The target is ribose 5-phosphate isomerase B from Chloroflexota, an enzyme that interconverts ribose 5-phosphate and ribulose 5-phosphate. The site is the exposed face of a helix and the strand and loops beside it, where small and aromatic residues form a patch bordered by polar and acidic ones.

Target sequence: MMKIAIGNDHRGYALKKKIVKWLGEHGHDVNDFGAHSEESADYPDFAHAVAGAIANGEVDRGILICGTGIGMCMTANKLKGIRAALCYKSEYAVLARQHNDANILCLGELNGDEHNLEVLRAFINTAFEGGRHQCRVDKIAGCY

Starting minibinder, 65 residues: SREELRETKRRLEQAEFFLAIMKKLAKRMPDIPKFKEMVKKLEKKVERLKKEVKELEKEVHHHHH

The predicted pose of the binder on its target:
Amino acid sequence: MMKIAIGNDHRGYALKKKIVKWLGEHGHDVNDFGAHSEESADYPDFAHAVAGAIANGEVDRGILICGTGIGMCMTANKLKGIRAALCYKSEYAVLARQHNDANILCLGELNGDEHNLEVLRAFINTAFEGGRHQCRVDKIAGCY
Amino acid sequence: SREELRETKRRLEQAEFFLAIMKKLAKRMPDIPKFKEMVKKLEKKVERLKKEVKELEKEVHHHHH
């Protein structure tokens, strides 16, 4: 059971509802930062909320959804301590977890719900491998 | 310890930064209850961290010649 923050703009609203359902059914504690409708919303606000929750130790993982996921990923990675990964394929979500200790998954709703759910499951269920990967991960934030 | 004080101050600054963000978001989007919920949680965390910093400052200062 993990604490998971999720945030979306209006484009990600439908997918977010499916993700929250899946996470709850699998015993995870979901902190849903919205948005809660398909009314236009500015994606950076939700990226800041989710990334802040991760950086401040309030949750274990974050999920961010917009049209392509790109803006969510760029915004989240501006915060110190964040390792946001944009993944369109489940194989990349596995590697982002295993090798890069990604703490936020960014999804683009344009990728399609079935593909995005496969990516989500891989991200949630994959552990960081540690070991030789730890020193590389440490360097990601090493310029701060 | 001095290291413990520095880490606690860093955590306080981070919590204050996040609290400011969440207050701004809660005001702009009052229909999203998670923002207000997080503001309340962070206000308590900031209060606790301020007390910890004060206690650690007394300890570090007291042991310094």

All structures here are predicted, and every binding outcome is inferred from them rather than measured.

The binder meets the site with two helices and their connecting loop. In the first helix, F18 lies on target A49, G52, A53 and N56, and R28 forms a salt bridge with target D45. Binder M22, F35 and M38 gather around target F33, while K41 and K45 in the second helix pair with target E58. Each step makes one or more swaps in the template, meaning the best binder so far. Target residues are marked as such, and all others belong to the binder.

## Step 1: F18W/R28Y/K34Q/L42S

For predicted binding to the target, is F18W/R28Y/K34Q/L42S an upgrade or a downgrade?

Result: A large downgrade, and the template stands.

The variant cannot be placed reliably on the target, so only the old contacts offer clues. Tryptophan may be too bulky where F18 rests against target G52 and its neighbours. Tyrosine removes the charge that R28 pairs with target D45, glutamine replaces a lysine hydrogen-bonded to target N31, and serine replaces a helix-favoring leucine that grazes target N56 and E58. No single swap can be blamed.

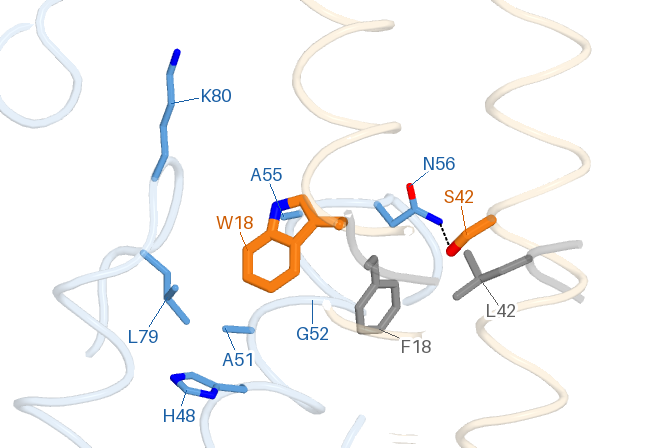
F18W and L42S are shown near target H48, G52, A55 and N56, with old side chains gray, new ones orange and target residues blue. Each close-up shows one of several predicted models, with close polar atoms joined by dashes; some don't hold up in repeat predictions, and the text doesn't count them.

## Step 2: F18Y

Would you expect F18Y to help this binder engage the target?

Result: No, predicted engagement seems unaffected, and the swap is not kept.

Tyrosine covers the same target residues as phenylalanine and adds hydrogen bonds to the backbone of target A49 and A53. Meanwhile, Q14 loses its hydrogen bond to the backbone of target A55. The gain and the loss may roughly cancel.

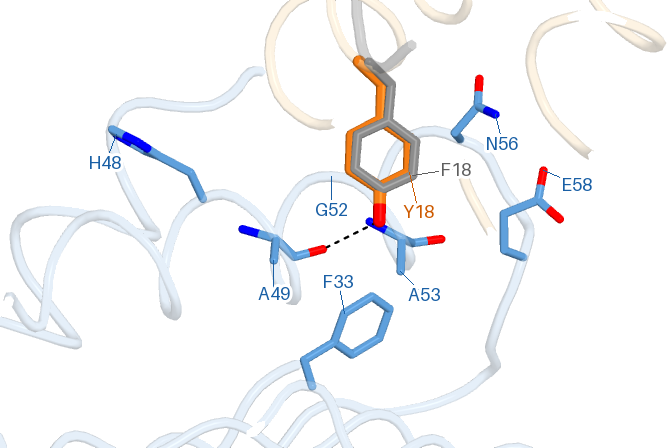
F18Y is shown with target A49, G52, A53, N56 and E58.

## Step 3: E3R

Is the E3R variant predicted to bind the target more strongly?

Result: No, it appears comparable, so the template keeps E3.

Position 3 lies near the start of the first helix, where neither glutamate nor arginine makes a lasting contact with the target. Reversing a charge this far from the site seems to matter little.

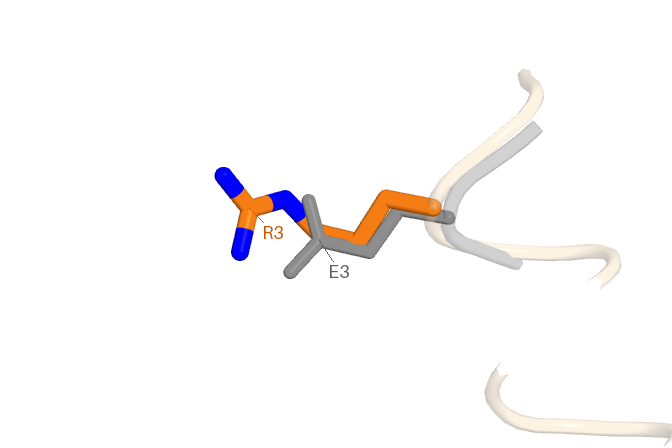
E3R is shown with no target residue close enough to draw.

## Step 4: F35P

Can you say whether F35P raises predicted binding?

Result: It doesn't; it lowers it sharply. F35 stays.

Early in the second helix, F35 rests against the rings of target F33 and F46. With proline there, no dependable binding arrangement emerges. Proline removes the aromatic surface and lacks the backbone NH used in helical hydrogen bonds, so lost packing, altered local shape or both could be responsible.

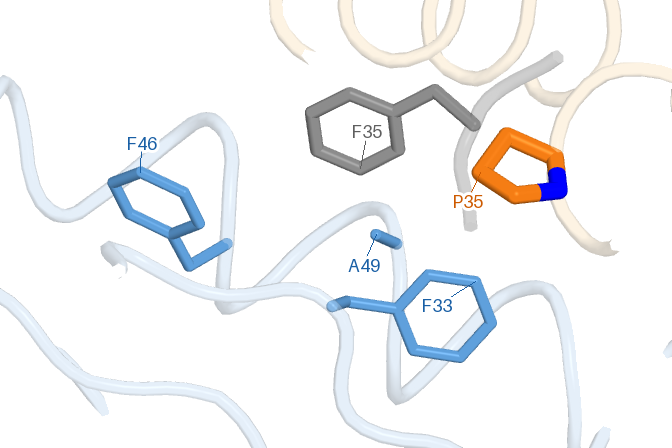
F35P is shown with target F33, F46 and A49.

## Step 5: A15F

Compared with the template, does the A15F version have improved predicted binding?

Result: No, it has declined steeply, and the swap is dropped.

A15, in the first helix, only brushes target N56. The phenylalanine variant has no trustworthy placement on the target. A large, rigid ring probably does not fit beside this polar residue, which suggests that a lightly used position need not have much room to spare.

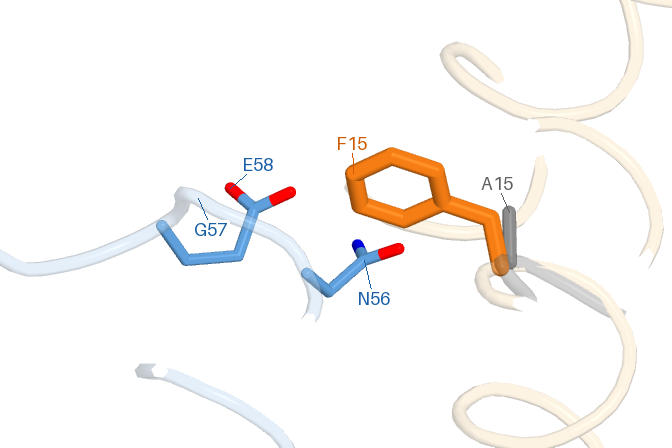
A15F is laid onto the earlier design's pose beside target N56, G57 and E58.

## Step 6: E3R/F17I/I21A/M29E

Is predicted binding gained or reduced with E3R/F17I/I21A/M29E?

Result: Gained. All four swaps enter the template.

In the loop, M29 lies against target D45 and F46, whereas E29 contacts target H36 and hydrogen-bonds to it, a natural pairing of carboxylate and histidine. In the first helix, I17 reaches target L79, where F17 has no regular partner. A21 settles against target H48 and A49, although the larger I21 only skims target H48. A smaller side chain may let the helices approach more closely. R3 remains out of contact.

The whole binder also shifts. Q14 moves its hydrogen bond from the backbone of target A55 to that of target K80, and R10 comes up against target K80 despite their like charges. M22 leaves target A49, and L25 leaves target D45. E3R alone changes little in step 3, but the credit cannot be divided further.

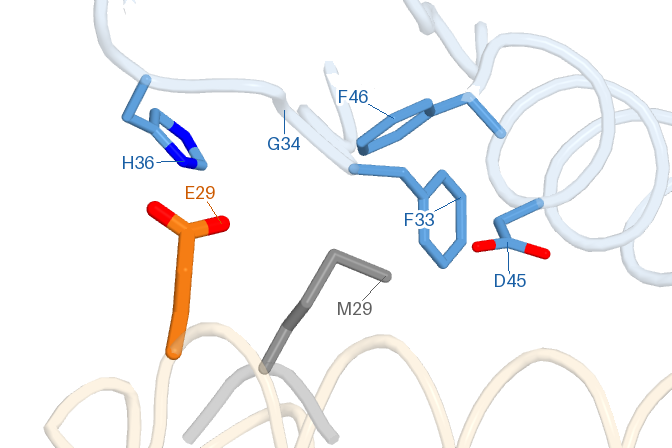
M29E is shown with target F33, H36, D45 and F46.

## Step 7: F18Y

On this template, is F18Y an upgrade or a downgrade for predicted binding?

Result: An upgrade, and Y18 is carried forward.

The ring still covers target A49, G52, A53 and N56, and the side chain now also touches and hydrogen-bonds to target E58. Elsewhere, R28 gains a hydrogen bond to the backbone of target S40, M38 meets target F33 and K45 meets target N56, while K41 loses its salt bridge with target E58.

The same swap makes no clear difference in step 2. The binder's shifted position plausibly brings the hydroxyl within reach of the carboxylate, so a swap's value can depend on the rest of the design.

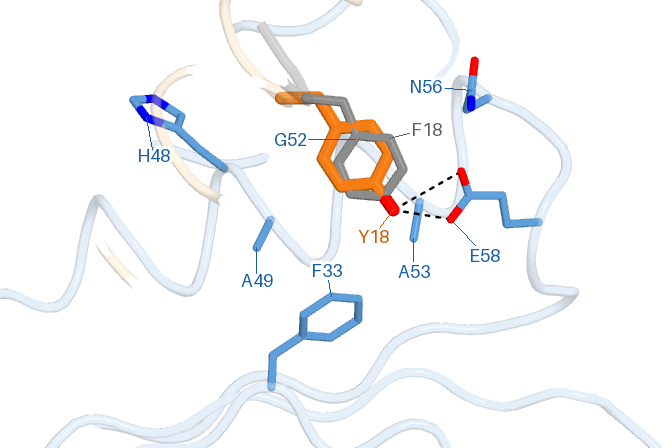
F18Y is shown among target A49, G52, A53, N56 and E58.

## Step 8: R28V

Would you expect R28V to help the binder engage the target?

Result: No, it is predicted to hinder engagement greatly. The template keeps R28.

From the end of the first helix, R28 hydrogen-bonds to the backbone of target E39 and S40 and leans on target A41. Valine is short, has no side-chain donor and only grazes target D45 and F46. Although I32 gains contact with target H36, Q14 loses its packing against target L79 and K80, and I17 loses target H48. The arginine may therefore help seat the whole helix.

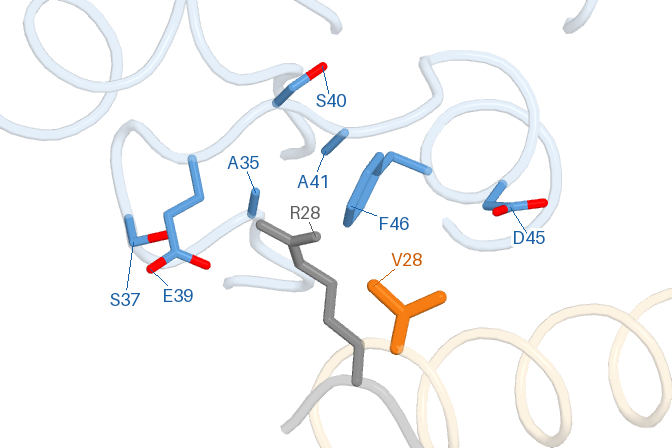
R28V is shown with target E39, S40, A41, D45 and F46.

## Step 9: Y18L/E29R/K34L/K45D

Is Y18L/E29R/K34L/K45D predicted to bind the target more strongly?

Result: No, it is predicted to bind far more weakly, and none of the swaps is kept.

The bound arrangement is too uncertain to show new contacts. The swaps replace the side chains that hydrogen-bond to target E58 (Y18), target H36 (E29) and target N56 (K45), along with K34, which has only slight contact with target N31. Aspartate at 45 could also repel target E58. Any of these changes may contribute.

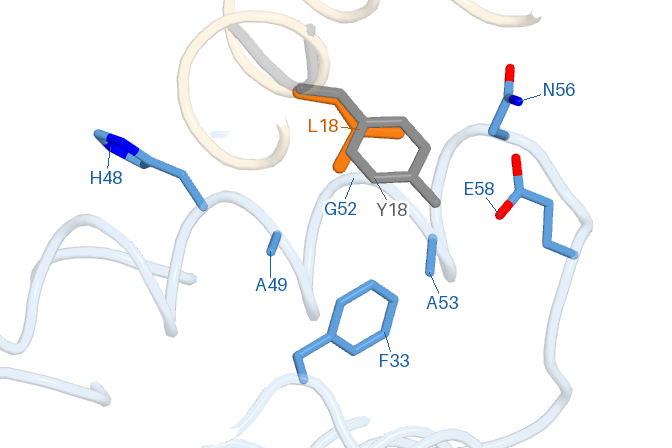
Y18L is laid onto the earlier design's pose near target A49, G52, A53, N56 and E58.

## Step 10: A15N

Does A15N raise predicted binding?

Result: It does, and N15 joins the template.

In this template A15 has no persistent target contact, while asparagine hydrogen-bonds to target N56. K45 gives up its hold on that same target residue, and A21 gains contact with target D45. Set beside A15F, this suggests that position 15 suits a modest polar side chain that can pair with the target's amide without crowding it.

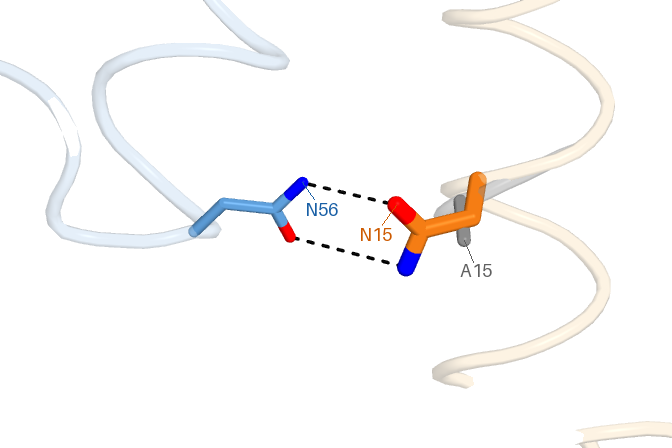
A15N is shown beside target N56.

## Step 11: Q14M/M22A/E29R/M38F

Against the template, has predicted binding improved with Q14M/M22A/E29R/M38F?

Result: No, it has fallen a long way, and the template is unchanged.

No convincing complex emerges. M22 and M38 press on target F33 from the two binder helices, so alanine may leave a gap and phenylalanine may fit less readily than flexible methionine. M14 cannot reproduce the side-chain hydrogen bond from Q14 to the backbone of target K80, and R29 reverses the charge facing target H36. E29R also appears in step 9, but never alone, so its share of the loss is unknown.

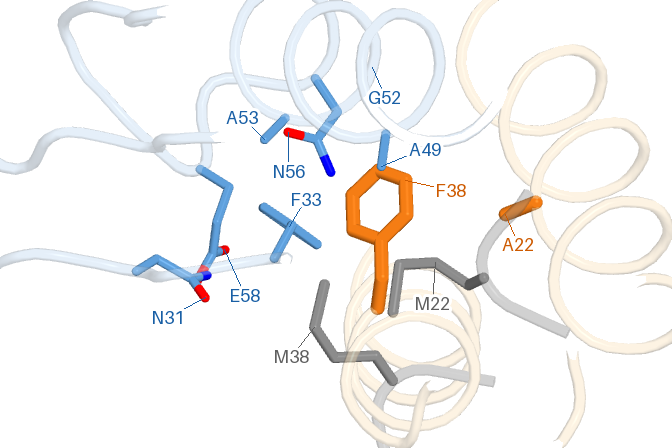
M38F and M22A are shown with target N31, F33, A49 and E58.

## Step 12: I17V

With I17V, is predicted binding gained or reduced?

Result: Neither; it is essentially unchanged, and I17 stays.

Both branched, nonpolar side chains reach from the first helix to target H48. The extra carbon of isoleucine seems unnecessary for that contact.

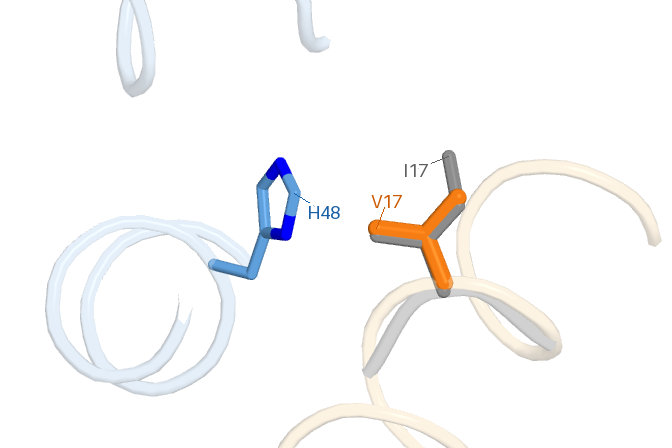
I17V is shown beside target H48.

## Step 13: R10M

Is R10M a predicted upgrade or downgrade for binding?

Result: Neither; it is a sideways move and is not carried forward.

R10, in the first helix, touches target K80 and Y144, placing its positive charge near that of the lysine. Methionine removes the like-charge pairing and still touches target K80, but loses target Y144. The two effects may offset each other.

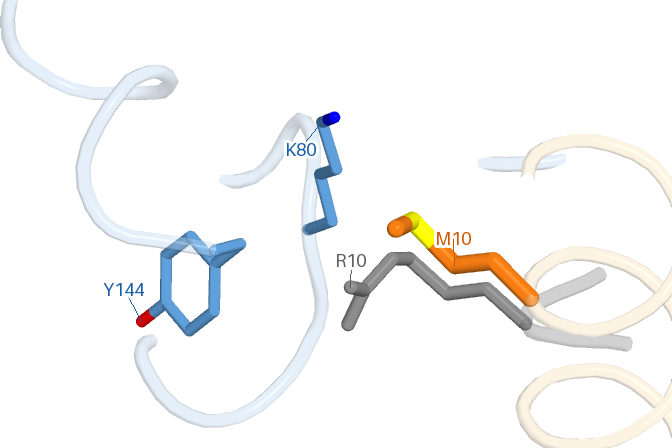
R10M is shown with target K80 and Y144.

## Step 14: I32G

Should I32G be expected to help the binder engage the target?

Result: No, it is expected to hinder engagement. I32 remains.

This loop isoleucine makes only glancing contact with target H36, and glycine makes none that lasts. So small a change in contacts does not explain the result. Glycine may loosen the loop that positions E29 and leads into F35.

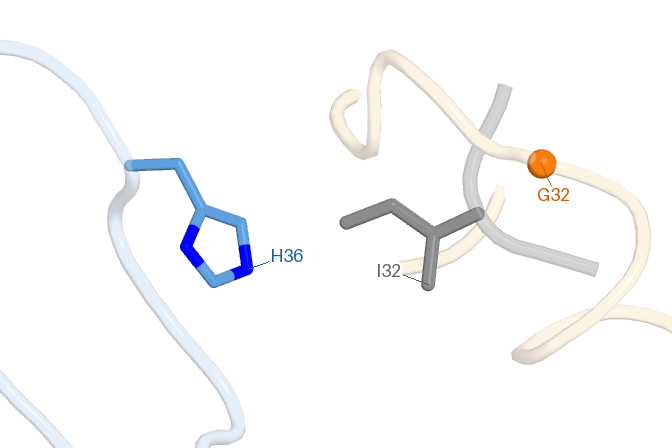
I32G is shown near target H36.

## Step 15: Q14T

Is the Q14T variant predicted to bind more strongly?

Result: No, it appears comparable, and the template keeps Q14.

From the first helix, Q14 lies along target L79 and K80 and hydrogen-bonds to the latter's backbone. The shorter threonine only skims target A55 and L79, but I17 picks up contact with target L79. Either that compensates, or the glutamine's contacts contribute little.

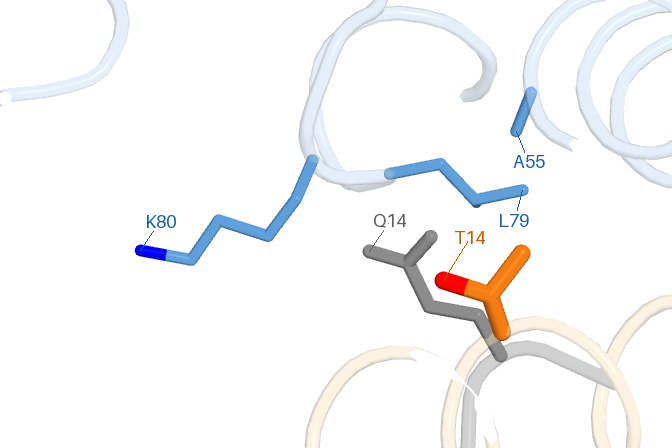
Q14T is shown with target A55, L79 and K80.

## Step 16: Y18R

Would you say Y18R raises predicted binding?

Result: It doesn't; it lowers it greatly. Y18 is retained.

Arginine forms a salt bridge with target E58, touches target G52 and hydrogen-bonds to that glycine's backbone. However, the tyrosine's packing against target A49, A53 and N56 disappears, and A21 also loses target A49. The small target residues seem to form a shallow bed for a flat ring, and a charge pair apparently cannot make up for leaving it uncovered.

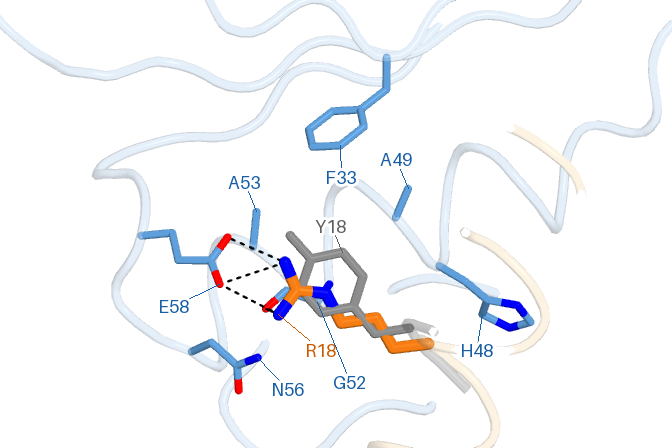
Y18R is shown with target A49, G52, A53, N56 and E58.

## The resulting design

The best design is the template from step 10, carrying E3R/A15N/F17I/F18Y/I21A/M29E. It is predicted to bind far better than the starting binder, and its interface is modelled with confidence.

Final sequence: SRRELRETKRRLEQNEIYLAAMKKLAKREPDIPKFKEMVKKLEKKVERLKKEVKELEKEVHHHHH

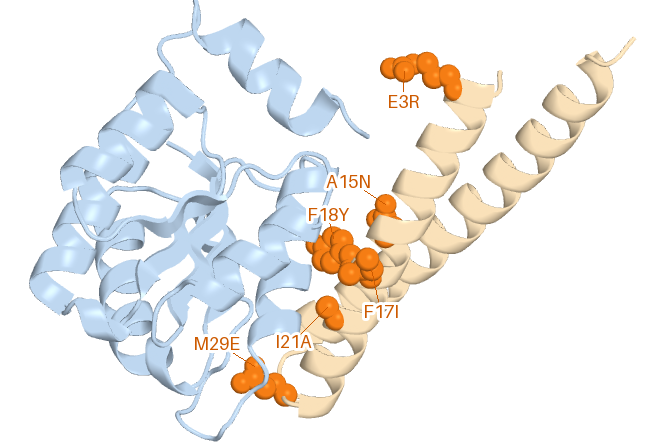
The whole final complex is shown with the target pale blue, the binder pale orange and the side chains that differ from the start as orange spheres.

## What does this target want from a binder?

The predictions favor a phenylalanine or tyrosine ring at binder position 18, covering target A49, G52, A53 and N56, with tyrosine preferred when it can reach target E58. Beside it, they favor asparagine at 15 to pair with target N56. Nonpolar M22, L25, F35 and M38 surround target F33, though only F35 is tested alone. A small residue at 21, a branched one at 17 and glutamate at 29 facing target H36 are favored as a group.

The predictions also favor keeping R28 and I32, even though neither shows a firm contact in the final model. Positions 3, 10, 14 and 17 tolerate the single swaps tried. The changes to avoid are a bulky ring at 15, arginine at 18, valine at 28, glycine at 32 and proline at 35. Overall, polar contacts appear most useful when added around an intact aromatic and nonpolar centre.